A binder for this site has to cover the hydrophobic side chains of a set of β-strands while also satisfying the polar and charged groups among them, which lose their water when a protein settles on top. The target is a serine protease from Streptomycetaceae, possibly a single domain of it. All structures and binding effects here are computed, not measured, and may be mistaken.

Target sequence: MQNGKFLSGRTAPGEGWQNYPDRNGDGVYIDVDTSAGEFTDTPAYIAALTGDDRMWMTTGGNTVYAATPTGFRIYVRRVDRQPIDPEYAAKNGWHIAWIAAET

Starting binder, a 71-residue miniprotein: DDELEFSLVSEALGQLAYSAARLIQSALPDLKIVKVEESSNSVKIYFSSDDYDITLEVTNDAIEVEVEEKN

The two are predicted to dock like this:
């Protein structure tokens, strides 16, 4: 429900993940679309990585990057620096649950 | 291992739910929490003010907010 103050949502399980290789190991990211909120300024976002399995071995899934009125990005990598890719995220059903509030 | 895992999930859901609740109250400072329902896999928080009734539900795969404006 949208009233010009709040929006909540979740991404589709296992979908939308992209490769983000870095020096510490391969990771993934997802861009979350929040344009349905019709925010006029960048809202505050809270996000959580969830899914079927393997979230415990990761970092970054609750850290919001690139926040705008229409979305934000989440980056995820494994804490042990073993590589992950979008297929790894997909098979574990990873998605982002989130809430946005214009304050 | 399932019993321990359920306990850890319940605590994590609580922390997320209260963080989301503080965000909601920062957006509408007149809201007061009037009820909290907790289970092993969900936390539901009810807010009320003169102008709004709001329900926040946090589960292991979603954060959902519903807003009802009072006329």
């Amino acid at each position: 429900m949208q009233n010009g103050k709040f929006l909540s949502g979740r991404t589709a399980p296992g979908e939308g993940w992209q490769n983000y290789p870095d020096r510490n190991g391969d990771g993934v990211y997802i861009d979350v679309d929040t344009s349905a909120g019709e925010f006029t300024d960048t809202p505050a976002y809270i996000a959580a990585l969830t899914g079927d399995d393997r979230m415990w071995m990761t970092t970054g899934g609750n850290t919001v990057y690139a926040a705008t009125p229409t979305g934000f990005r989440i980056y995820v990598r494994r804490v042990d620096r073993q590589p992950i890719d979008p297929e790894y995220a997909a098979k574990n059903g990873w998605h982002i649950a989130w809430i946005a509030a214009e304050t | 291992d399932d019993e321990l895992e359920f306990s850890l999930v319940s605590e994590a859901l609580g922390q997320l739910a209260y963080s989301a609740a503080r965000l909601i109250q920062s957006a509408l400072p007149d809201l007061k929490i009037v009820k909290v329902e907790e289970s092993s896999n969900s936390v539901k928080i009810y807010f009320s003010s003169d102008d709004y009734d709001i329900t926040l539900e946090v589960t292991n795969d979603a954060i959902e907010v519903e807003v009802e404006e009072k006329n």

At the start, the binder's first helix lays Leu16 on target Ala48, Leu23 on target Ile46 and Ala101, and Ile24 on target Phe6 and Ile99. Binder Ala27 and Leu28 also meet that phenylalanine. From the binder's fourth strand, Ile63 and Val65 reach target Ile99 and make backbone hydrogen bonds to target Ser8, while the preceding loop supplies polar contacts. This design is the first running best, and each step makes its substitutions in whichever binder then holds that place.

The first step, Glu3 to Asp, is predicted to leave binding about the same. This loop position has no lasting contact with the target with either acidic side chain, so shortening it probably alters little. Glu3 stays.

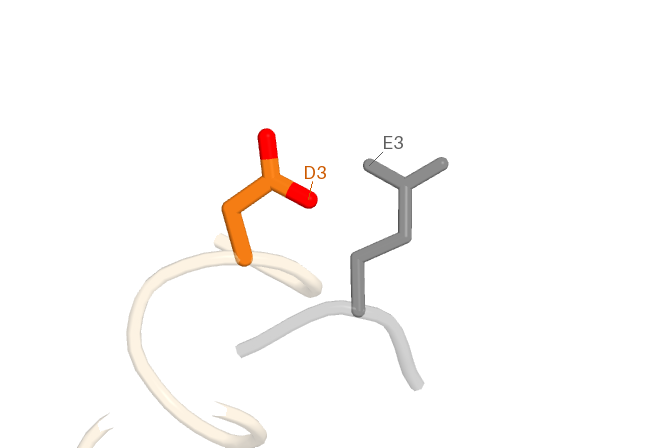
Glu3 to Asp, with the old side chain gray and the new one orange; target residues, blue in close-ups, are too distant to appear here. The close-ups each come from a single predicted structure, whose polar contacts are dashed; the text follows the consensus of the predictions, so the two can differ.

Ser19 to Asn, in the first helix, is predicted to improve binding greatly. Both residues only graze target Ile46, so the contacts do not explain the gain. The amide is longer than the hydroxyl group and still polar, but no new hydrogen bond to the target appears. Asn19 enters the running best.

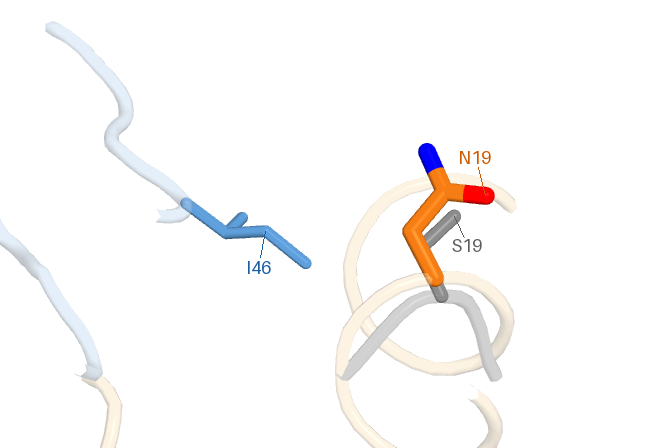
Ser19 to Asn beside target Ile46.

With Glu64 to Lys, predicted binding is essentially unchanged. Either side chain on the fourth strand just brushes target Ser8, which suggests that charge matters little here. The running best keeps Glu64.

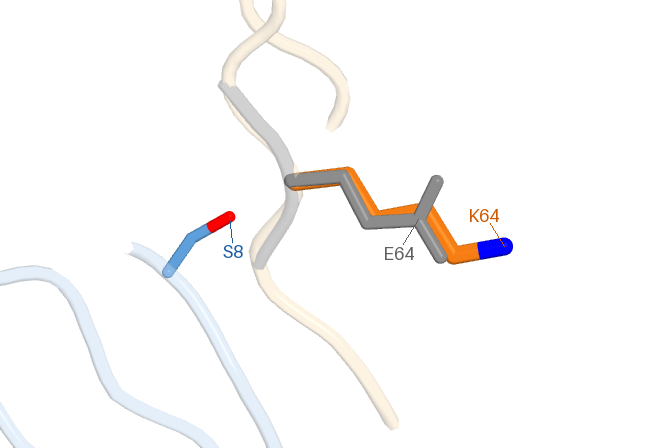
Glu64 to Lys beside target Ser8.

The next step combines Ala27 to Ser, Asn60 to Tyr and Asp61 to Asn, and is predicted to impair binding severely. In the helix, Ser27 still rests on target Phe6 and adds a hydrogen bond to the backbone of target Glu102. In the loop, Tyr60 retains the backbone hydrogen bond to target Thr50, while neutral Asn61 exchanges the salt bridge with target Arg10 for a backbone hydrogen bond. The lost charge pair is a plausible cause, though the effects cannot be separated. None is kept.

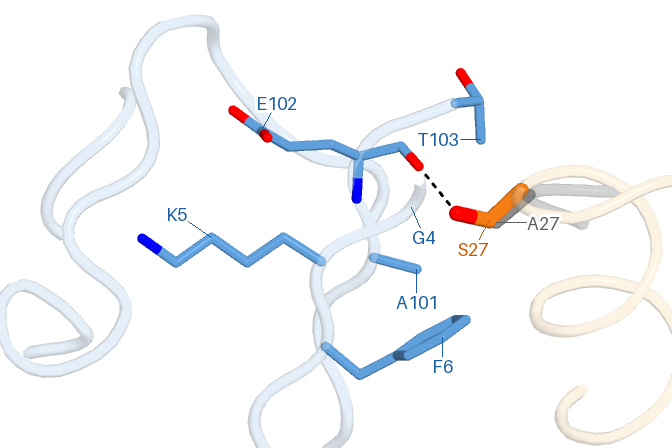
Ala27 to Ser, with target residues including Phe6 and Glu102.

On its own, Asn60 to His is predicted to impair binding. The backbone hydrogen bond to target Thr50 survives, leaving no explanation in the contacts. Asparagine readily adopts the backbone shapes of tight turns, so it may be supporting the binder's loop. Asn60 remains.

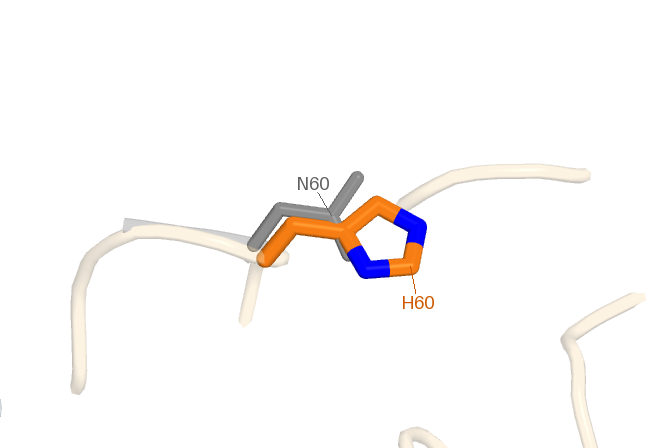
Asn60 to His, with no target residue near enough to draw.

Asp61 to Trp is predicted to impair binding by a wide margin. The indole lies against target Arg10, Pro13 and His95, the backbone hydrogen bond to that histidine persists, and binder Val65 gains contact with target Ser8. However, the salt bridge to target Arg10 is gone. Added surface seems a poor replacement for the charge pair, although the ring's bulk could also be at fault. Asp61 is retained.

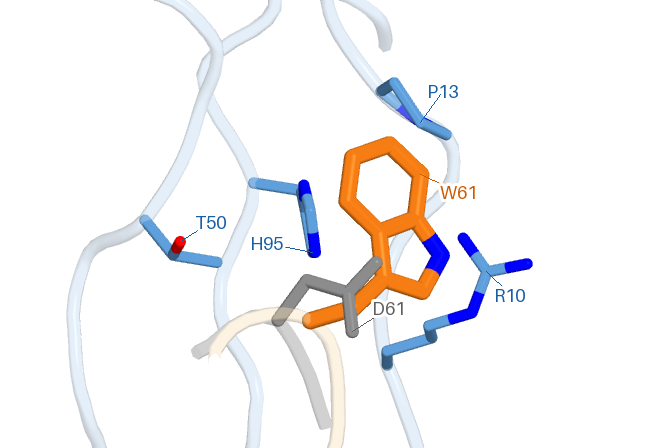
Asp61 to Trp among target Arg10, Pro13, Thr50 and His95.

Together, Ala27 to Asn, Ile54 to Tyr and Ala62 to Phe are predicted to impair binding sharply. Beforehand, binder Ala27 and third-strand Ile54 both meet target Phe6, and binder Ala62 lightly touches target Arg10 and Ala97. The variant cannot be placed reliably on the target, so its contacts are unknown. Every substitution adds bulk, making crowding possible, but none can be singled out. All are dropped.

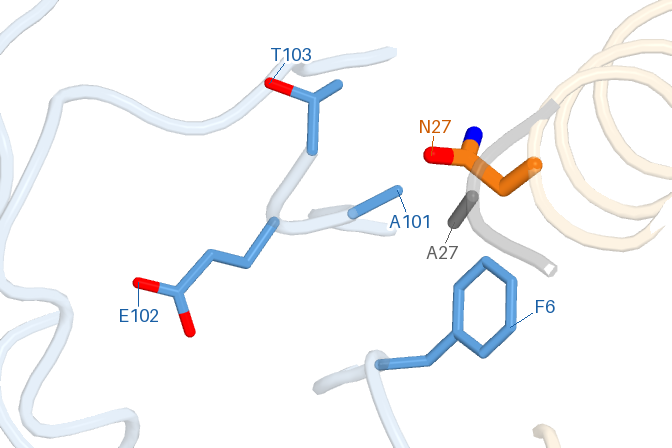
Ala27 to Asn near target Phe6, Ala101, Glu102 and Thr103.

Changing Ile63 to Ser is predicted to impair binding greatly. From the fourth strand, the isoleucine nestles against target Ala97, Trp98 and Ile99; with serine, no dependable bound arrangement emerges. A small polar residue can cover little of this hydrophobic patch, and the result from a lone substitution suggests that Ile63 is an anchor. It stays.

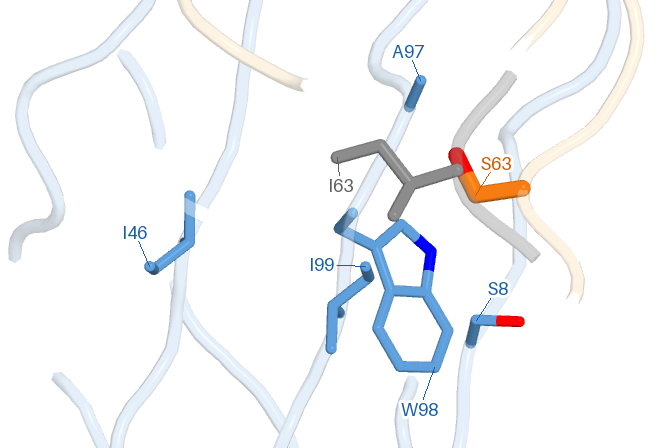
Ile63 to Ser, with target residues including Ala97, Trp98 and Ile99.

One position earlier on that strand, Ala62 to Val is predicted to impair binding. Valine, like alanine, makes only glancing contact with target Arg10 and Ala97. Its extra methyl groups bring no evident packing, and the contacts leave the penalty unexplained. The running best is unchanged.

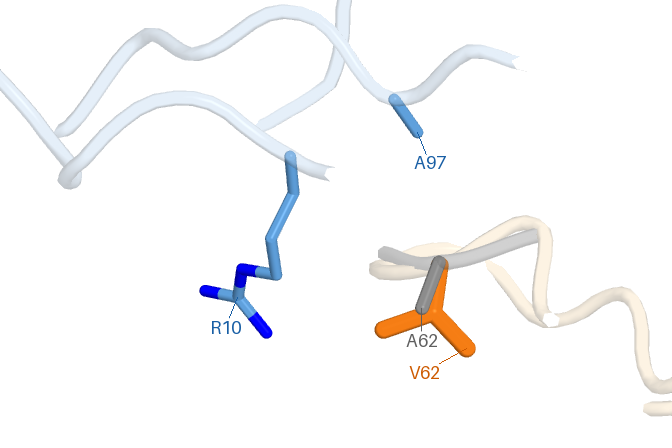
Ala62 to Val near target Arg10 and Ala97.

A step joining Leu28 to Asp, Tyr52 to Arg and Glu64 to Lys is predicted to improve binding. Loop residue 28 leaves target Phe6 and, as aspartate, lies against target Asn3. On the third strand, where tyrosine had no stable contact, Arg52 reaches target Asn3 and Phe6 and hydrogen-bonds to the backbone of target Gly4. Binder Asp51 also gains a hydrogen bond to target Asn3, and binder Val65 settles against target Ser8.

Arginine plausibly suits this spot because its long stem can cover a ring while its tip donates hydrogen bonds. Lys64 still only skims target Ser8 and was neutral alone, which points toward the other two substitutions without dividing the credit between them. All three pass into the running best.

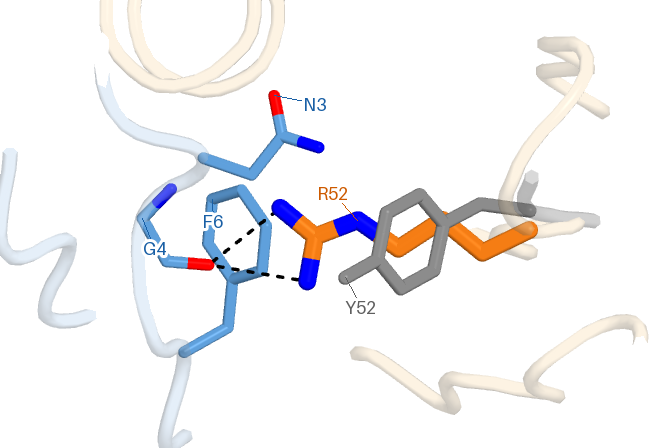
Tyr52 to Arg with target Asn3, Gly4 and Phe6.

Ala62 to Glu makes no appreciable difference to predicted binding. The longer side chain turns a light touch on target Arg10 into firmer packing, but no salt bridge appears despite the opposite charges. The substitution is not carried forward.

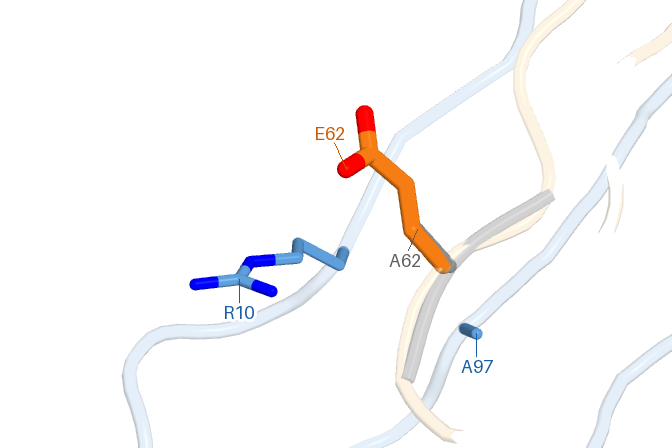
Ala62 to Glu near target Arg10 and Ala97.

Leu23 to Ile, Asn60 to Thr and Ile63 to Ser, made at once, are predicted to impair binding severely. In the running best, Leu23 covers target Ala44, Ile46 and Ala101, Asn60 bonds to target Thr50, and Ile63 sits on its hydrophobic patch. The variant has no trustworthy placement. Ser63 was very damaging alone and could account for this, so little can be learned about its companions. The set is discarded.

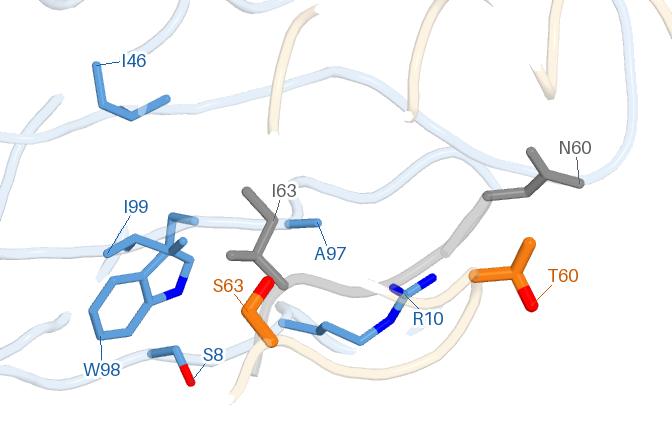
Ile63 to Ser and Asn60 to Thr, with target residues including Arg10, Ala97, Trp98 and Ile99.

The combination of Ala27 to His, Asp61 to Trp and Ile63 to Asp is predicted to impair binding greatly. Binder Ala27 had been close against target Phe6, with a hydrogen bond between its backbone and that of target Gly4. The new complex is too uncertain for its contacts to be read. Removing the acid that pairs with target Arg10 and putting a charge at the hydrophobic anchor are both likely costs, while the histidine's share is unknown. None is adopted.

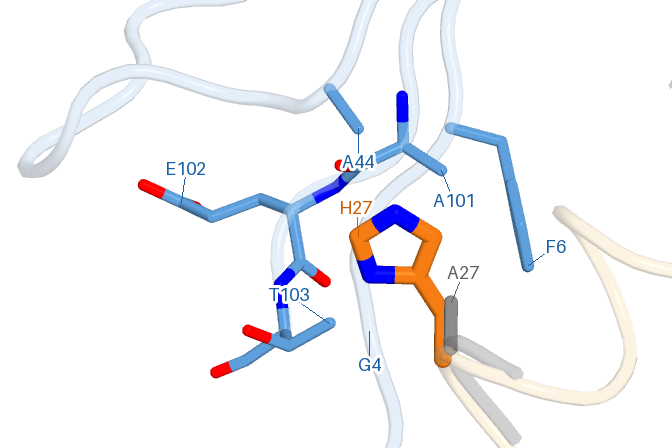
Ala27 to His, with the variant overlaid on the earlier design's pose, near target residues including Gly4, Phe6 and Ala101.

In the first helix, Ala20 to Met is predicted to impair binding heavily. Alanine scarcely reaches target Ile46 and Ile99, whereas methionine presses on both, and binder Ile63 loses its own contact with target Ile99. The longer side chain appears to compete with the anchor for the same space. Ala20 stays.

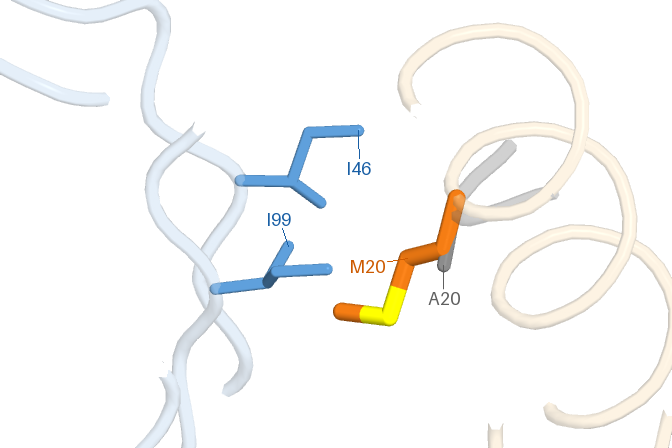
Ala20 to Met beside target Ile46 and Ile99.

Next door, Asn19 to Ile is predicted to impair binding greatly. Isoleucine makes fuller contact with target Ile46, but binder Leu16 leaves target Ala48, and binder Asp51 loses its hydrogen bond to target Asn3. A branched hydrophobic residue here may shift how the whole binder sits, trading contacts elsewhere for a local gain. Asn19 is retained.

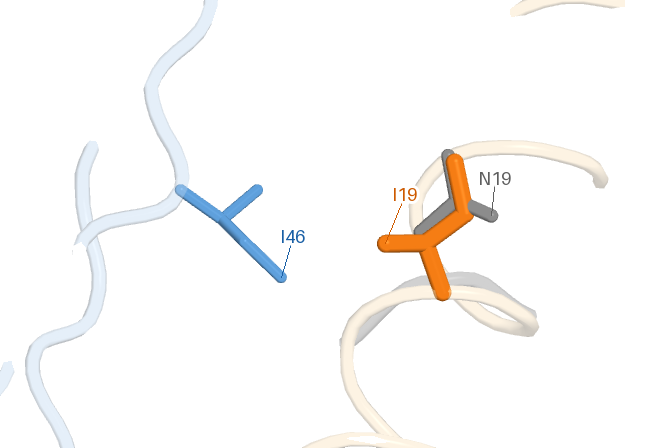
Asn19 to Ile beside target Ile46.

Arg22 to Leu, Asn41 to Asp and Asn60 to His are jointly predicted to impair binding. Helix position 22 and loop position 41 have no persistent target contact before or after. His60 keeps the backbone hydrogen bond to target Thr50, while binder Asp28 loses touch with target Asn3. The outcome resembles that of His60 alone, which may be enough to explain it. The running best stands.

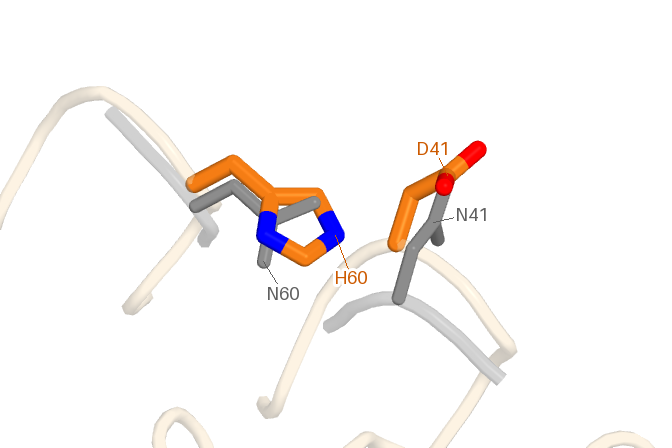
Asn60 to His and Asn41 to Asp, with no target residue close enough to show.

Ser26 to Asn, near the end of the first helix, is predicted to improve binding. Both side chains only brush target Thr103, but binder Leu23 now extends its packing to target Ile99. The benefit may be indirect, through a small adjustment in how the helix sits. Asn26 joins the running best.

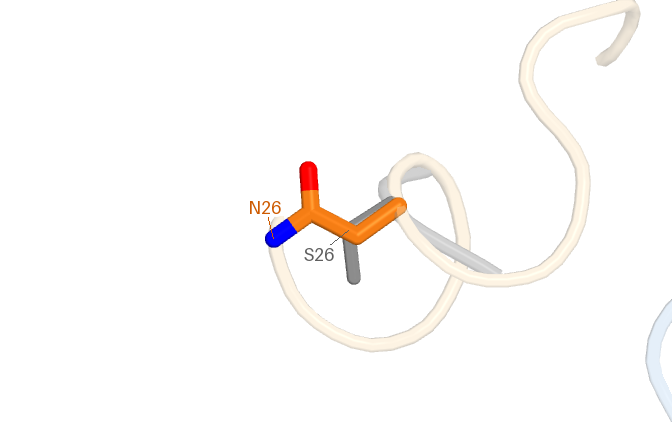
Ser26 to Asn, with no target residue within drawing range.

On this background, Ala62 to Glu is predicted to leave binding much as it is. Glutamate again lies along target Arg10 without forming a salt bridge, so the added contact seems tolerated but of little value. Ala62 remains.

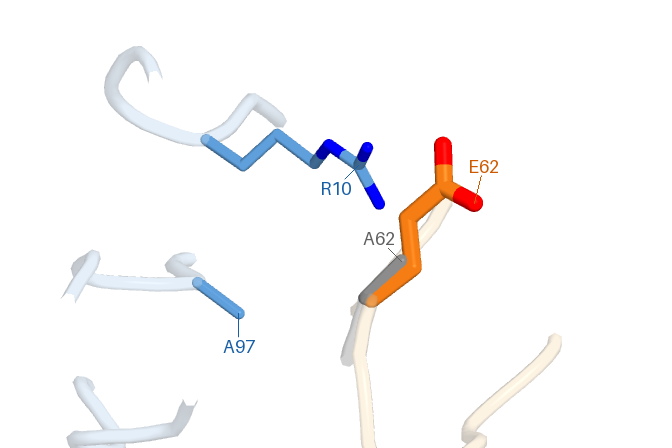
Ala62 to Glu beside target Arg10 and Ala97.

Taken together, Leu23 to Phe, Arg52 to Val and Lys64 to Gly are predicted to impair binding severely. Phe23 spreads onto target Tyr45 and Ala100, and binder Asp61 gains a backbone hydrogen bond to target Arg10. Against that, Val52 gives up the contacts with target Asn3, Gly4 and Phe6, and binder Ile24, Ile63 and Val65 lose target Ile99, Trp98 and Leu7, respectively. Gly64 still grazes target Ser8. The ring may wedge the surfaces apart, the arginine may be missed, and glycine may loosen the strand, but the step cannot distinguish these causes. None is kept.

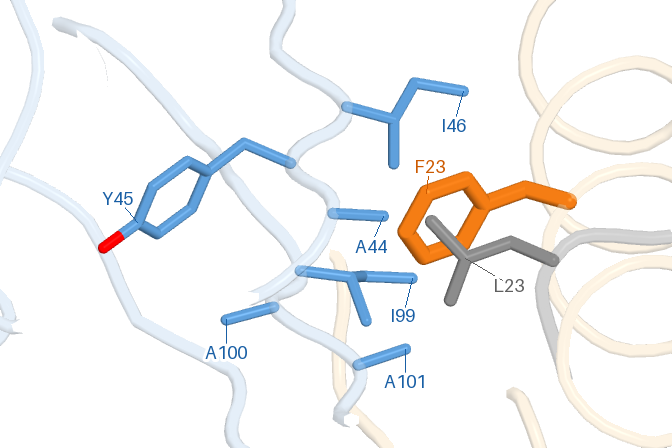
Leu23 to Phe with target Ala44, Tyr45, Ile46, Ile99, Ala100 and Ala101.

The best design overall carries Ser19 to Asn, Ser26 to Asn, Leu28 to Asp, Tyr52 to Arg and Glu64 to Lys. It is predicted to bind far better than the start, and its interface is modelled with confidence.

Final binder: DDELEFSLVSEALGQLAYNAARLIQNADPDLKIVKVEESSNSVKIYFSSDDRDITLEVTNDAIKVEVEEKN

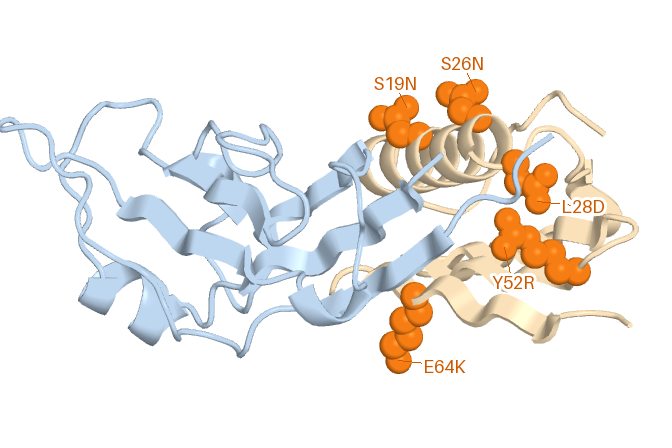
The whole final complex, with the target pale blue, the binder pale orange and the side chains that differ from the start as orange spheres.

The predictions favor a closely fitted aliphatic core bordered by specific polar contacts. Binder position 63 wants a hydrophobic side chain such as isoleucine on target Ala97, Trp98 and Ile99. Binder Leu16 and Leu23 cover the neighboring strand surface, while binder Ile24, Ala27, Ile54, Val65 and Val67 gather around target Phe6, although these positions are not tested singly. At the border, the favored residues are Asp61 paired with target Arg10, Asn60 in the same loop, and Arg52 together with Asp28 near the target's N-terminus. Asparagine is also favored at binder positions 19 and 26, for reasons its direct contacts do not reveal. Position 64 accepts either charge, and position 62 accepts alanine or glutamate more readily than valine.

The changes to avoid, by these predictions, are a polar residue at binder position 63, loss of the acid at 61, histidine at 60, and larger hydrophobic side chains such as isoleucine at 19 or methionine at 20. Extra contact at one position repeatedly accompanies weaker predicted binding when it costs an existing salt bridge or disturbs packing elsewhere.